# Tuning a nanobody against Cas2

The target is Cas2, a bacterial CRISPR-associated protein.

Target sequence: MRRSWHCKAQQLVDLLVAYDIADTQGSGAKRLRAVHDLCCGYGTRVQFSVFECRLTPARYATLTSELEAIIDTTRDCVHIYHFGRPLPECKTVLGTPSRRDVGDTWIL

The starting design is a nanobody of 121 residues: QVQLQESGGGLVQAGGSLRLSCTYSGQTAGVHTLGWFRQAPGKERETVATIRRFKDDTQYADAVKGRFTISRDNAKDTVYLEMNSLKPEDTAVYYCASETWYYDDRTEYNWGQGTQVTVSS

Computed backbone of the complex, before any changes:
């Protein structure tokens, strides 16, 4: 068993990660898969290229470092929106909610 | 869940080389780190080498630095261990493992069945 000495007083921040990967039928196909797979470890997918995340500052820093290592900064774009309140208090969902990846918890 | 399958083990003379392969499959989204571990008879399992899936970040046990190289091919969901200048003390069952991160801060570890490496003097 591994122990982590993290400061539990750090506040979790709700984030929306939205990405646009160029050339997804060519050179961007591997990058698109990598961004998707990376984000699945940090949040839940709510649209094709949009993830909702709840992260400590340390995990946020790790996510951004890894995104920068994957994307082509001359062709790809990632927007990360920071919320001062929990995301469920800040959104309206119309229609059927998107399905989540296997293993996700559905919270209504 | 992630399933891992090792291959490439065998019998080799001291000073020889082997290349281990590990293919991981299943629910591979969220796999963050891949690694090679080993367990010799009567000893605890120990880390040999690790590699980040989406960043050029590797770590090695001191006993294998300069002799072993971990690498990956993300197109094939495969991780490798190139073992050179093998010594009898490298004799062990070698295991491939994955560290998967989930959105709710869970970390899951999955292990292959292991492949035997035997180094004769």
């Amino acid at each position: 068993m591994r122990r982590s000495w993290h400061c539990k007083a750090q506040q979790l921040v709700d984030l929306l990660v939205a990405y646009d990967i160029a050339d997804t039928q060519g050179s961007g196909a591997k990058r698109l898969r990598a961004v998707h797979d990376l984000c699945c470890g940090y949040g839940t997918r709510v649209q094709f290229s949009v993830f909702e995340c709840r992260l400590t500052p340390a995990r946020y820093a790790t996510l951004t470092s890894e995104l920068e290592a994957i994307i082509d900064t001359t062709r790809d774009c990632v927007h990360i929106y920071h919320f001062g309140r929990p995301l469920p208090e800040c959104k309206t969902v119309l229609g059927t909610p998107s399905r989540r990846d296997v293993g996700d918890t559905w919270i209504l | 869940q992630v399933q891992l399958q090792e291959s490439g083990g065998g019998l080799v003379q001291a000073g020889g080389s082997l290349r281990l392969s590990c293919t991981y499959s299943g629910q591979t989204a969220g796999v963050h780190t891949l690694g090679w571990f080993r367990q010799a008879p009567g000893k605890e399992r120990e880390t040999v080498a690790t590699i980040r899936r989406f960043k050029d970040d590797t770590q090695y046990a001191d006993a294998v630095k300069g002799r072993f190289t971990i690498s990956r091919d993300n197109a094939k969901d495969t991780v490798y261990l190139e073992m050179n200048s093998l010594k009898p003390e490298d004799t062990a069952v070698y295991y491939c493992a994955s560290e998967t991160w989930y959105y709710d801060d869970r970390t899951e570890y999955n292990w292959g069945q292991g492949t035997q490496v035997t180094v004769s003097s």

Residues are numbered sequentially along each chain, not by an antibody scheme. Every structure and effect here is computed from predicted complexes, and none is measured.

The nanobody lies across a mostly helical face of Cas2. In its CDR1 loop, A29 rests on the target's D37 and C40, while G30 makes a backbone hydrogen bond with D37. In CDR2, R52 and R53 form salt bridges with the target's E66 and D37, and F54 sits in a largely hydrophobic patch. CDR3 lays W101 and Y103 over the target's G41 to G43 and pairs D105 with the target's R59. The framework joins in, with D77 bridging to the target's R33.

Each design mutates the best design so far, and its mutations are carried forward only if it does better.

Design 1. The mutations are W to F at position 101 and Y to F at position 103, both in CDR3. W101 lies against the target's G41, Y42, R59 and T62, and Y103 against its G43. As a result of the pair, predicted affinity drops. F103 still meets G43, but F101 no longer reaches T62, and a new hydrogen bond from the binder's T107 to R59 does not compensate. The smaller ring may cover too little surface, though the missing hydroxyl at 103 could also matter.

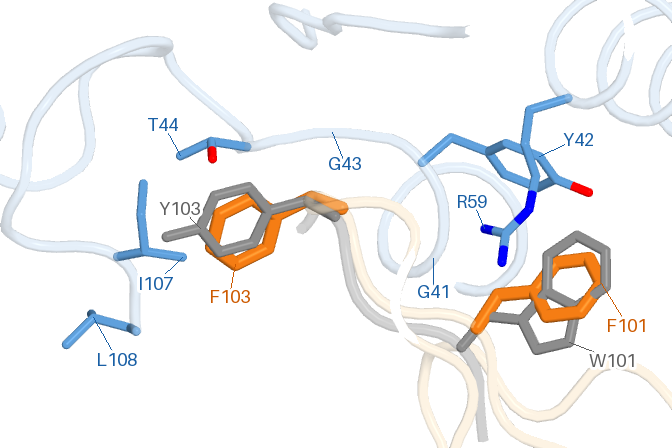
W to F at 101 and Y to F at 103 near the target's G41, Y42, G43 and R59, with old side chains gray, new ones orange and target residues blue. In every panel, a dashed line is a polar contact in that particular model; the text follows the consensus of the predictions, so the two can differ.

Design 2. Next comes Y to N at position 102, where the CDR3 tyrosine only grazes the target's C40, G41 and R59. With this mutation, the binder is predicted to bind far less avidly. It no longer settles into a reliable position. Such light contacts hardly explain the loss, so the ring may be supporting the shape of the loop.

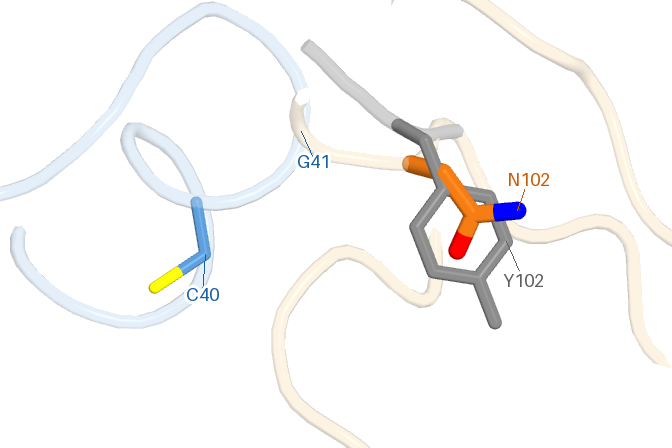
Y to N at 102, overlaid on the earlier pose, beside the target's C40 and G41.

Design 3. The mutation is V to L at position 31, a CDR1 residue with no lasting target contact. Here the leucine raises predicted binding, and this becomes the best design so far. L31 makes no lasting contact either, but the binder's T28 now hydrogen-bonds to the target's R33 and D37. Meanwhile A29 lets go of D37, and W101 of T62. The larger side chain probably works indirectly, by adjusting how CDR1 sits.

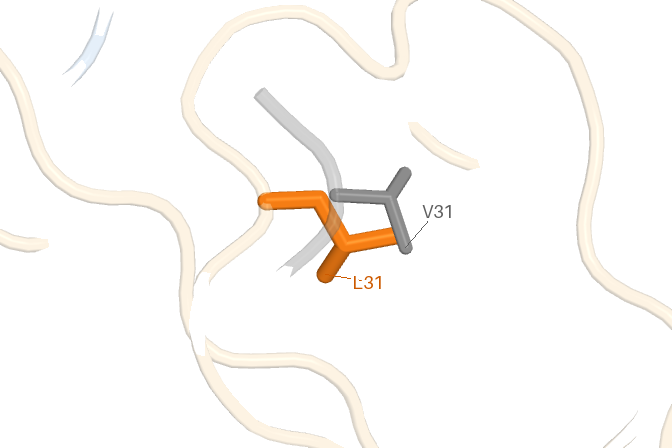
V to L at 31, with no target residue near enough to draw.

Design 4. This design combines T to L at position 33 in CDR1 with R to K at position 53 in CDR2. The binder's T33 has no steady contact, while R53 bridges to the target's D37, close to the like-charged R33. If both are introduced, binding is expected to weaken sharply. The binder shifts, and neither new residue engages the target. W101 regains T62, but T28 loses its hydrogen bonds and D77 its salt bridge. Lysine may be a poor substitute for arginine's broad, flat charged group, though L33 could share the blame.

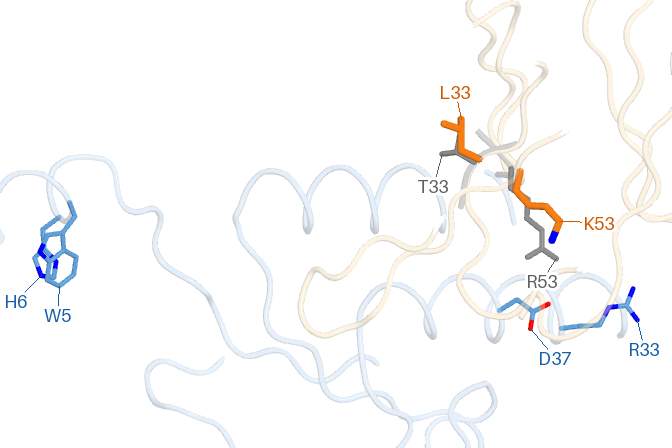
T to L at 33 and R to K at 53, with the target's W5, H6, R33 and D37.

Design 5. The mutations are A to Y at position 29, which rests on the target's C40, and Y to R at position 109, a CDR3 site without steady contact. The pair leaves predicted affinity below that of the best design so far. Y29 touches the target's H36 and C40 and hydrogen-bonds to the backbone of the target's G103, while R109 stays uninvolved. The binder's Y103 picks up Y42, but W101 loses G41. The added contacts may come at the expense of the central fit.

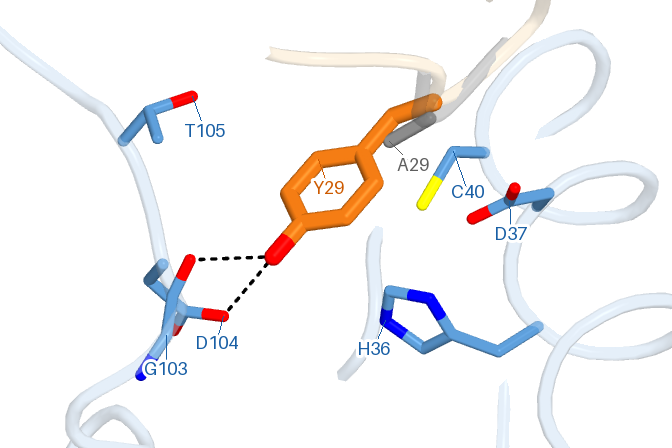
A to Y at 29, with the target's H36, D37, C40 and G103.

Design 6. The change is A to V at position 29 alone, again at the contact with the target's C40. The modelled hold on the target is much looser. No dependable complex emerges. Valine branches right next to the backbone, which may crowd a spot where alanine fits snugly.

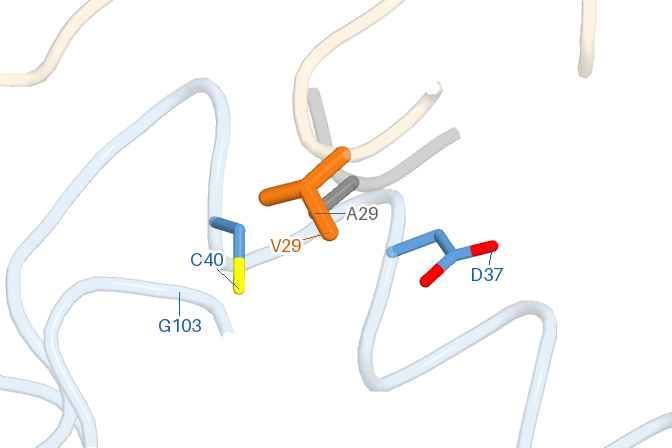
A to V at 29, near the target's D37, C40 and G103.

Design 7. Now it is Y to I at position 109, where the tyrosine has no regular partner on the target. As a result, predicted affinity is neither gained nor lost, and Y109 stays. Isoleucine finds no partner either, so the aromatic ring seems dispensable here.

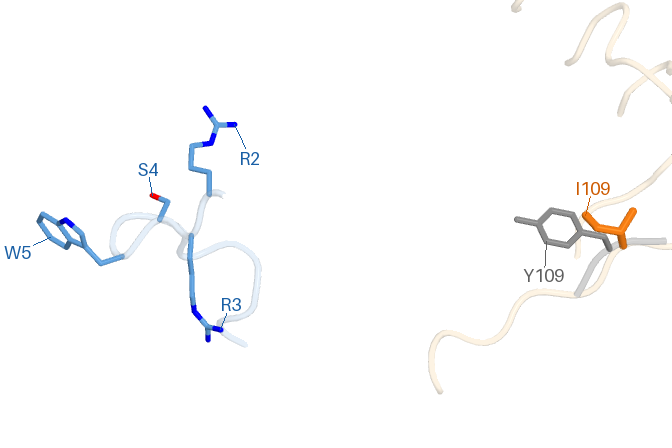
Y to I at 109, with the target's R2, R3, S4 and W5.

Design 8. CDR3 receives E to P at position 99 and D to A at position 105. E99 makes no steady contact, and D105 at this point only brushes the target's R59. With these mutations, the model suggests the binder may well bind much less avidly. Its placement becomes uncertain. Proline could distort the base of the loop, and alanine removes a negative charge near R59, but the effects cannot be separated.

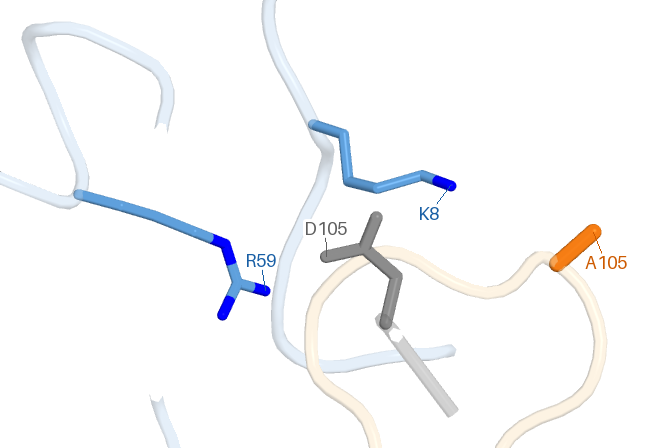
D to A at 105, overlaid on the earlier pose, with the target's K8 and R59.

Design 9. The mutation is T to S at position 33, a binder residue that does not hold on to the target. Here serine keeps predicted binding steady, and the threonine is retained. S33 makes no lasting contact, and it preserves the hydroxyl, so the lost methyl group apparently matters little.

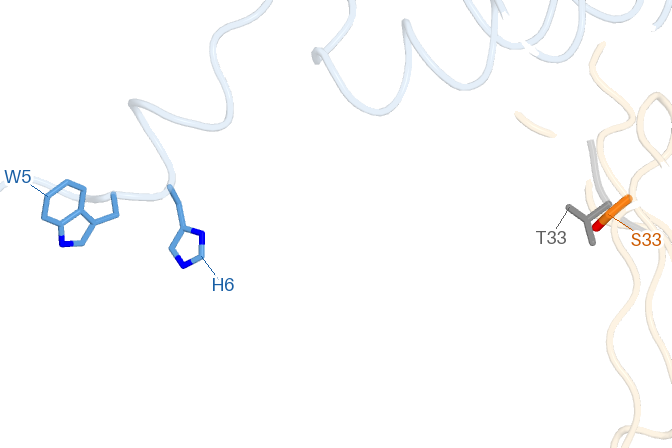
T to S at 33, with the target's W5 and H6.

Design 10. CDR1 takes T to A at position 28 and H to Y at position 32. T28 hydrogen-bonds to the target's R33 and D37, while H32 skims its Y42, T62 and E66. If both go in, predicted binding weakens greatly. The binder has no well-defined placement. Alanine cannot supply threonine's side-chain hydrogen bonds, and tyrosine may be too large for position 32. Either could be responsible.

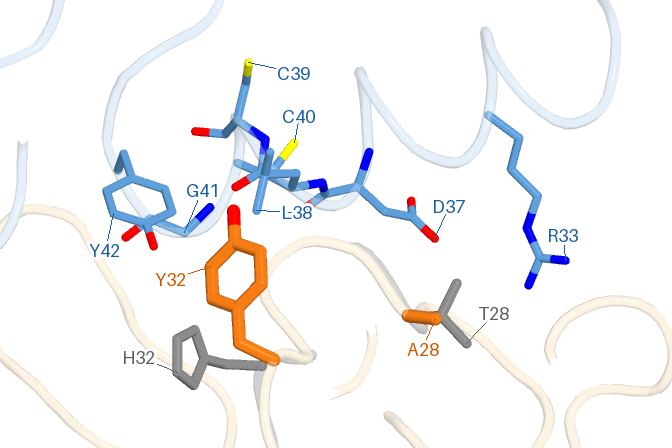
T to A at 28 and H to Y at 32, overlaid on the earlier pose, with the target's R33 and D37 to Y42.

Design 11. The mutation is F to W at position 54, where the CDR2 ring nestles among the target's A34, D37, L38, E66 and I70. Predicted affinity stays level with the best design so far, so F54 remains. W54 keeps all of these contacts except D37, and the binder's K55 now leans on E66. The patch seems to accept a larger ring without rewarding it.

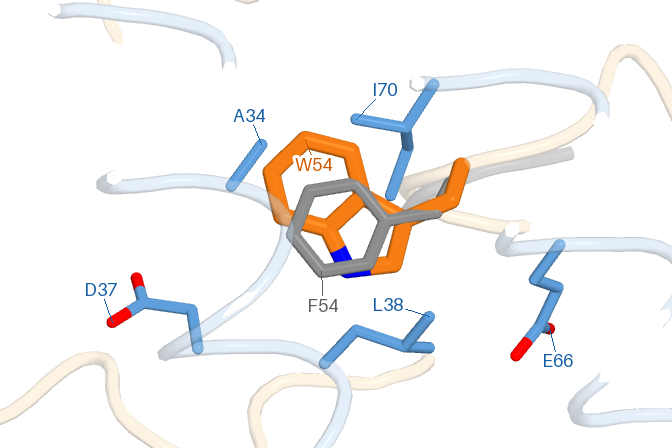
F to W at 54, among the target's A34, D37, L38, E66 and I70.

Design 12. The change is R to Y at position 53, the arginine paired with the target's D37. The computed hold is far looser. The model cannot place the binder with any certainty. Tyrosine is uncharged and cannot form the salt bridge, and together with design 4 this suggests that the site needs arginine specifically.

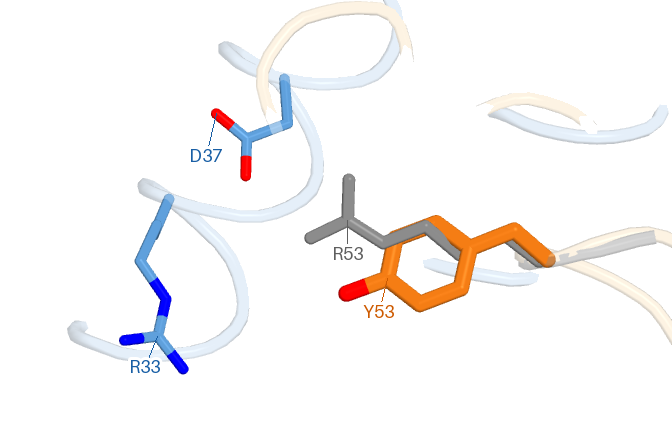
R to Y at 53, beside the target's R33 and D37.

Design 13. This one pairs K to L at position 55 with Y to D at position 109. K55, in CDR2, hydrogen-bonds to the target's S65, and Y109 has no steady contact. As a result of the pair, the binder gains predicted affinity, and both mutations are carried forward. The pose shifts, and L55 lies against the target's S65 and E66, while D109 finds no partner. Leucine may usefully extend the nonpolar surface beside F54, but neither mutation is tested alone.

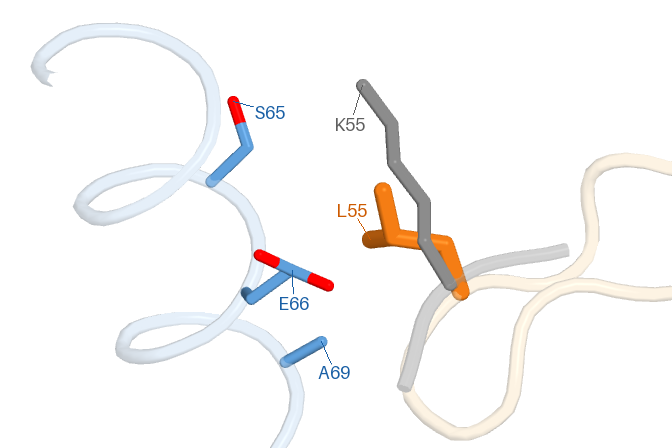
K to L at 55, with the target's S65, E66 and A69.

Design 14. The mutations are G to I at position 30 and D to E at position 105. G30 bonds backbone to backbone with the target's D37, and D105 now forms a salt bridge with its R59. With this pair, the binder is expected to bind far less avidly. No trustworthy arrangement is found. A bulky side chain at 30 could block the close backbone approach, although the longer acid at 105 might also fit poorly.

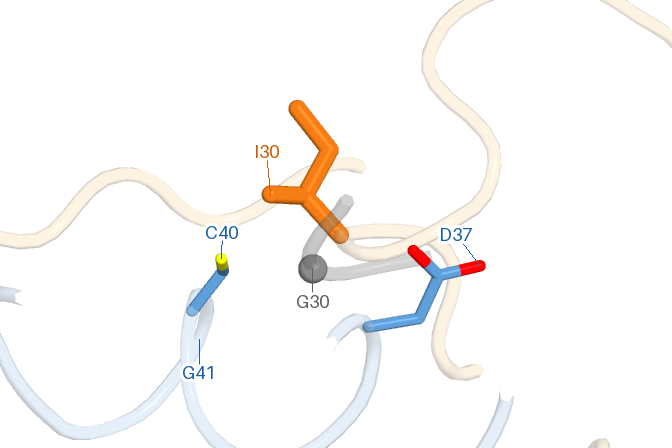
G to I at 30, overlaid on the earlier pose, with the target's D37, C40 and G41.

Design 15. Next is R to H at position 53, again replacing the partner of the target's D37. Here histidine lowers predicted binding steeply. H53 makes no stable contact, and the binder's D77 also loses its salt bridge to the target's R33, as in design 4. Histidine is shorter and mostly neutral. With lysine and tyrosine also faring badly, arginine's reach, charge and shape probably all count.

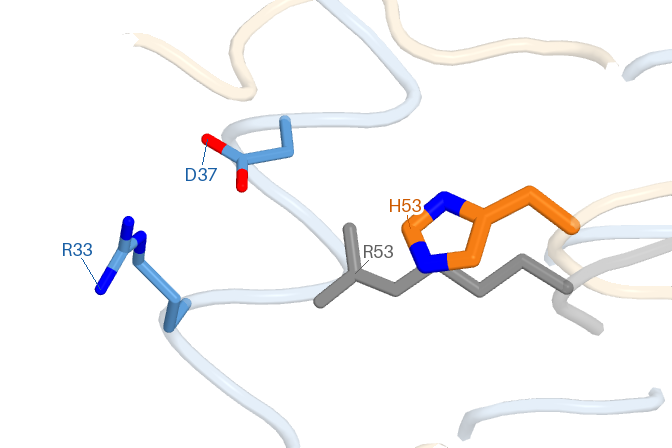
R to H at 53, beside the target's R33 and D37.

Design 16. The mutations are F to Y at position 54 and Y to K at position 102. F54 touches the target's A34, L38, E66 and I70, while Y102 grazes its C40, G41 and R59. If both are introduced, modelled binding weakens. Y54 keeps the same neighbors, and K102 still brushes G41 and R59, so the contacts explain little. A hydroxyl in a greasy patch, a positive charge near R59 and the missing ring at 102 are all possible costs.

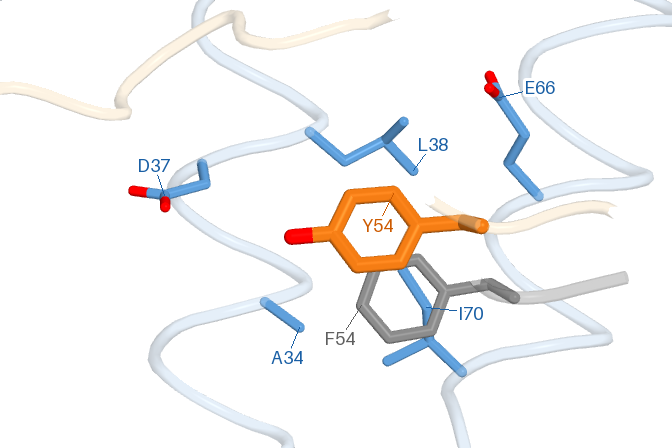
F to Y at 54, among the target's A34, D37, L38, E66 and I70.

Design 17. This design has A to N at position 29 and Y to Q at position 103. A29 sits on the target's C40, and Y103 on its G43 and T44. Predicted affinity falls relative to the best design so far. The binder shifts, with N29 still on C40 and Q103 touching G43 and hydrogen-bonding to T44. These polar side chains may cost more to remove from water than they earn back. Neither is isolated, but every design that enlarges A29 has fared worse.

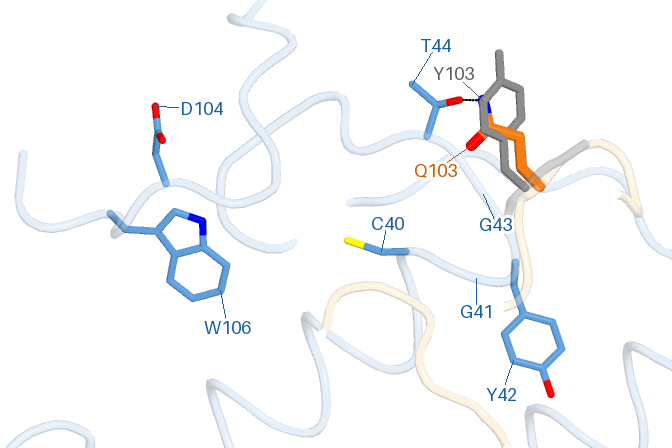
Y to Q at 103, with the target's C40 to T44, D104 and W106.

Design 18. The changes are Y to F at position 102 and Y to P at position 103. Y102 lightly touches the target's C40, G41 and R59, and Y103 covers its G43 and T44. The predicted hold is tighter, making this the best design so far. F102 stays at the margin of G41 and R59, while P103 settles against Y42 and G43. Phenylalanine preserves the ring that designs 2 and 16 removed, and proline may stiffen the loop in a suitable shape. The credit belongs to the pair.

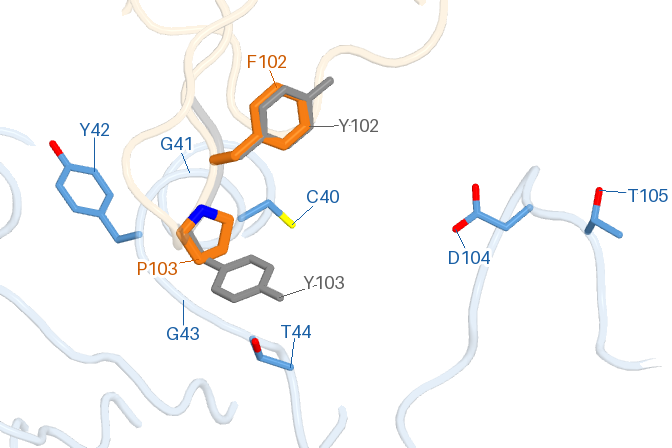
Y to F at 102 and Y to P at 103, with the target's C40 to T44, D104 and T105.

Design 19. The mutations are G to L at position 30 and P to T at position 103. G30 makes the backbone bond to the target's D37, and P103 lies against its Y42 and G43. As a result of the two, much of the predicted affinity is lost. The binder again lacks a convincing placement. As in design 14, a side chain at 30 may get in the way, though giving up proline's rigidity could contribute.

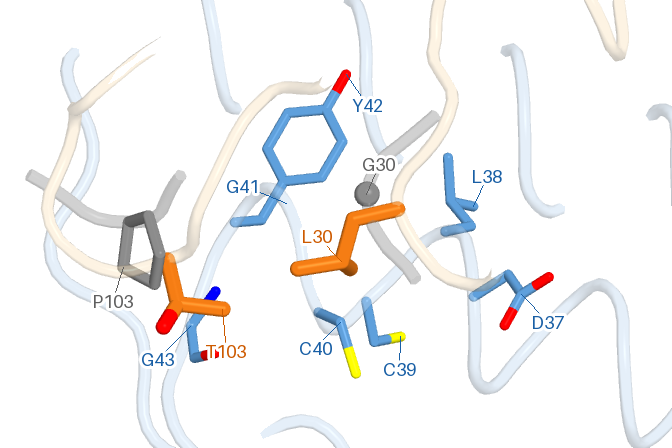
G to L at 30 and P to T at 103, overlaid on the earlier pose, with the target's D37 to G43.

The overall best is design 18, which carries L31, L55, F102, P103 and D109. Its interface is modelled with confidence, and it is predicted to bind far better than the starting design.

Final sequence: QVQLQESGGGLVQAGGSLRLSCTYSGQTAGLHTLGWFRQAPGKERETVATIRRFLDDTQYADAVKGRFTISRDNAKDTVYLEMNSLKPEDTAVYYCASETWFPDDRTEDNWGQGTQVTVSS

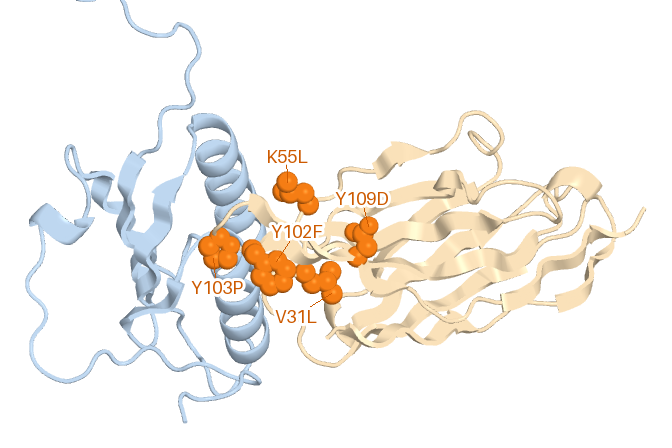
The final complex, with the target pale blue, the binder pale orange and the side chains that differ from the start as orange spheres.

So what does Cas2 want from a binder? Around its R33, D37 and C40, the predictions favor a close, precise fit: arginine at binder position 53 for the salt bridge, glycine at 30 for the backbone bond, a small alanine at 29 and a hydrogen-bonding threonine at 28. Leucine at 31 appears to support this arrangement indirectly. The binder's R52, D77 and D105 supply complementary charges for the target's E66, R33 and R59, though none is tested alone.

Elsewhere the predictions favor largely nonpolar side chains. Phenylalanine or tryptophan at 54 covers the target's A34, L38 and I70, with leucine at 55 alongside. Over the target's G41 to G43, the preferred set is tryptophan at 101, an aromatic ring at 102 and proline at 103. Serine at 33 and isoleucine at 109 are tolerated.

The predictions argue against replacing R53, adding bulk at 29 or 30, and trading the ring at 102 for a polar side chain. The evidence is firmest for 53, 29 and 102, where single mutations show the cost.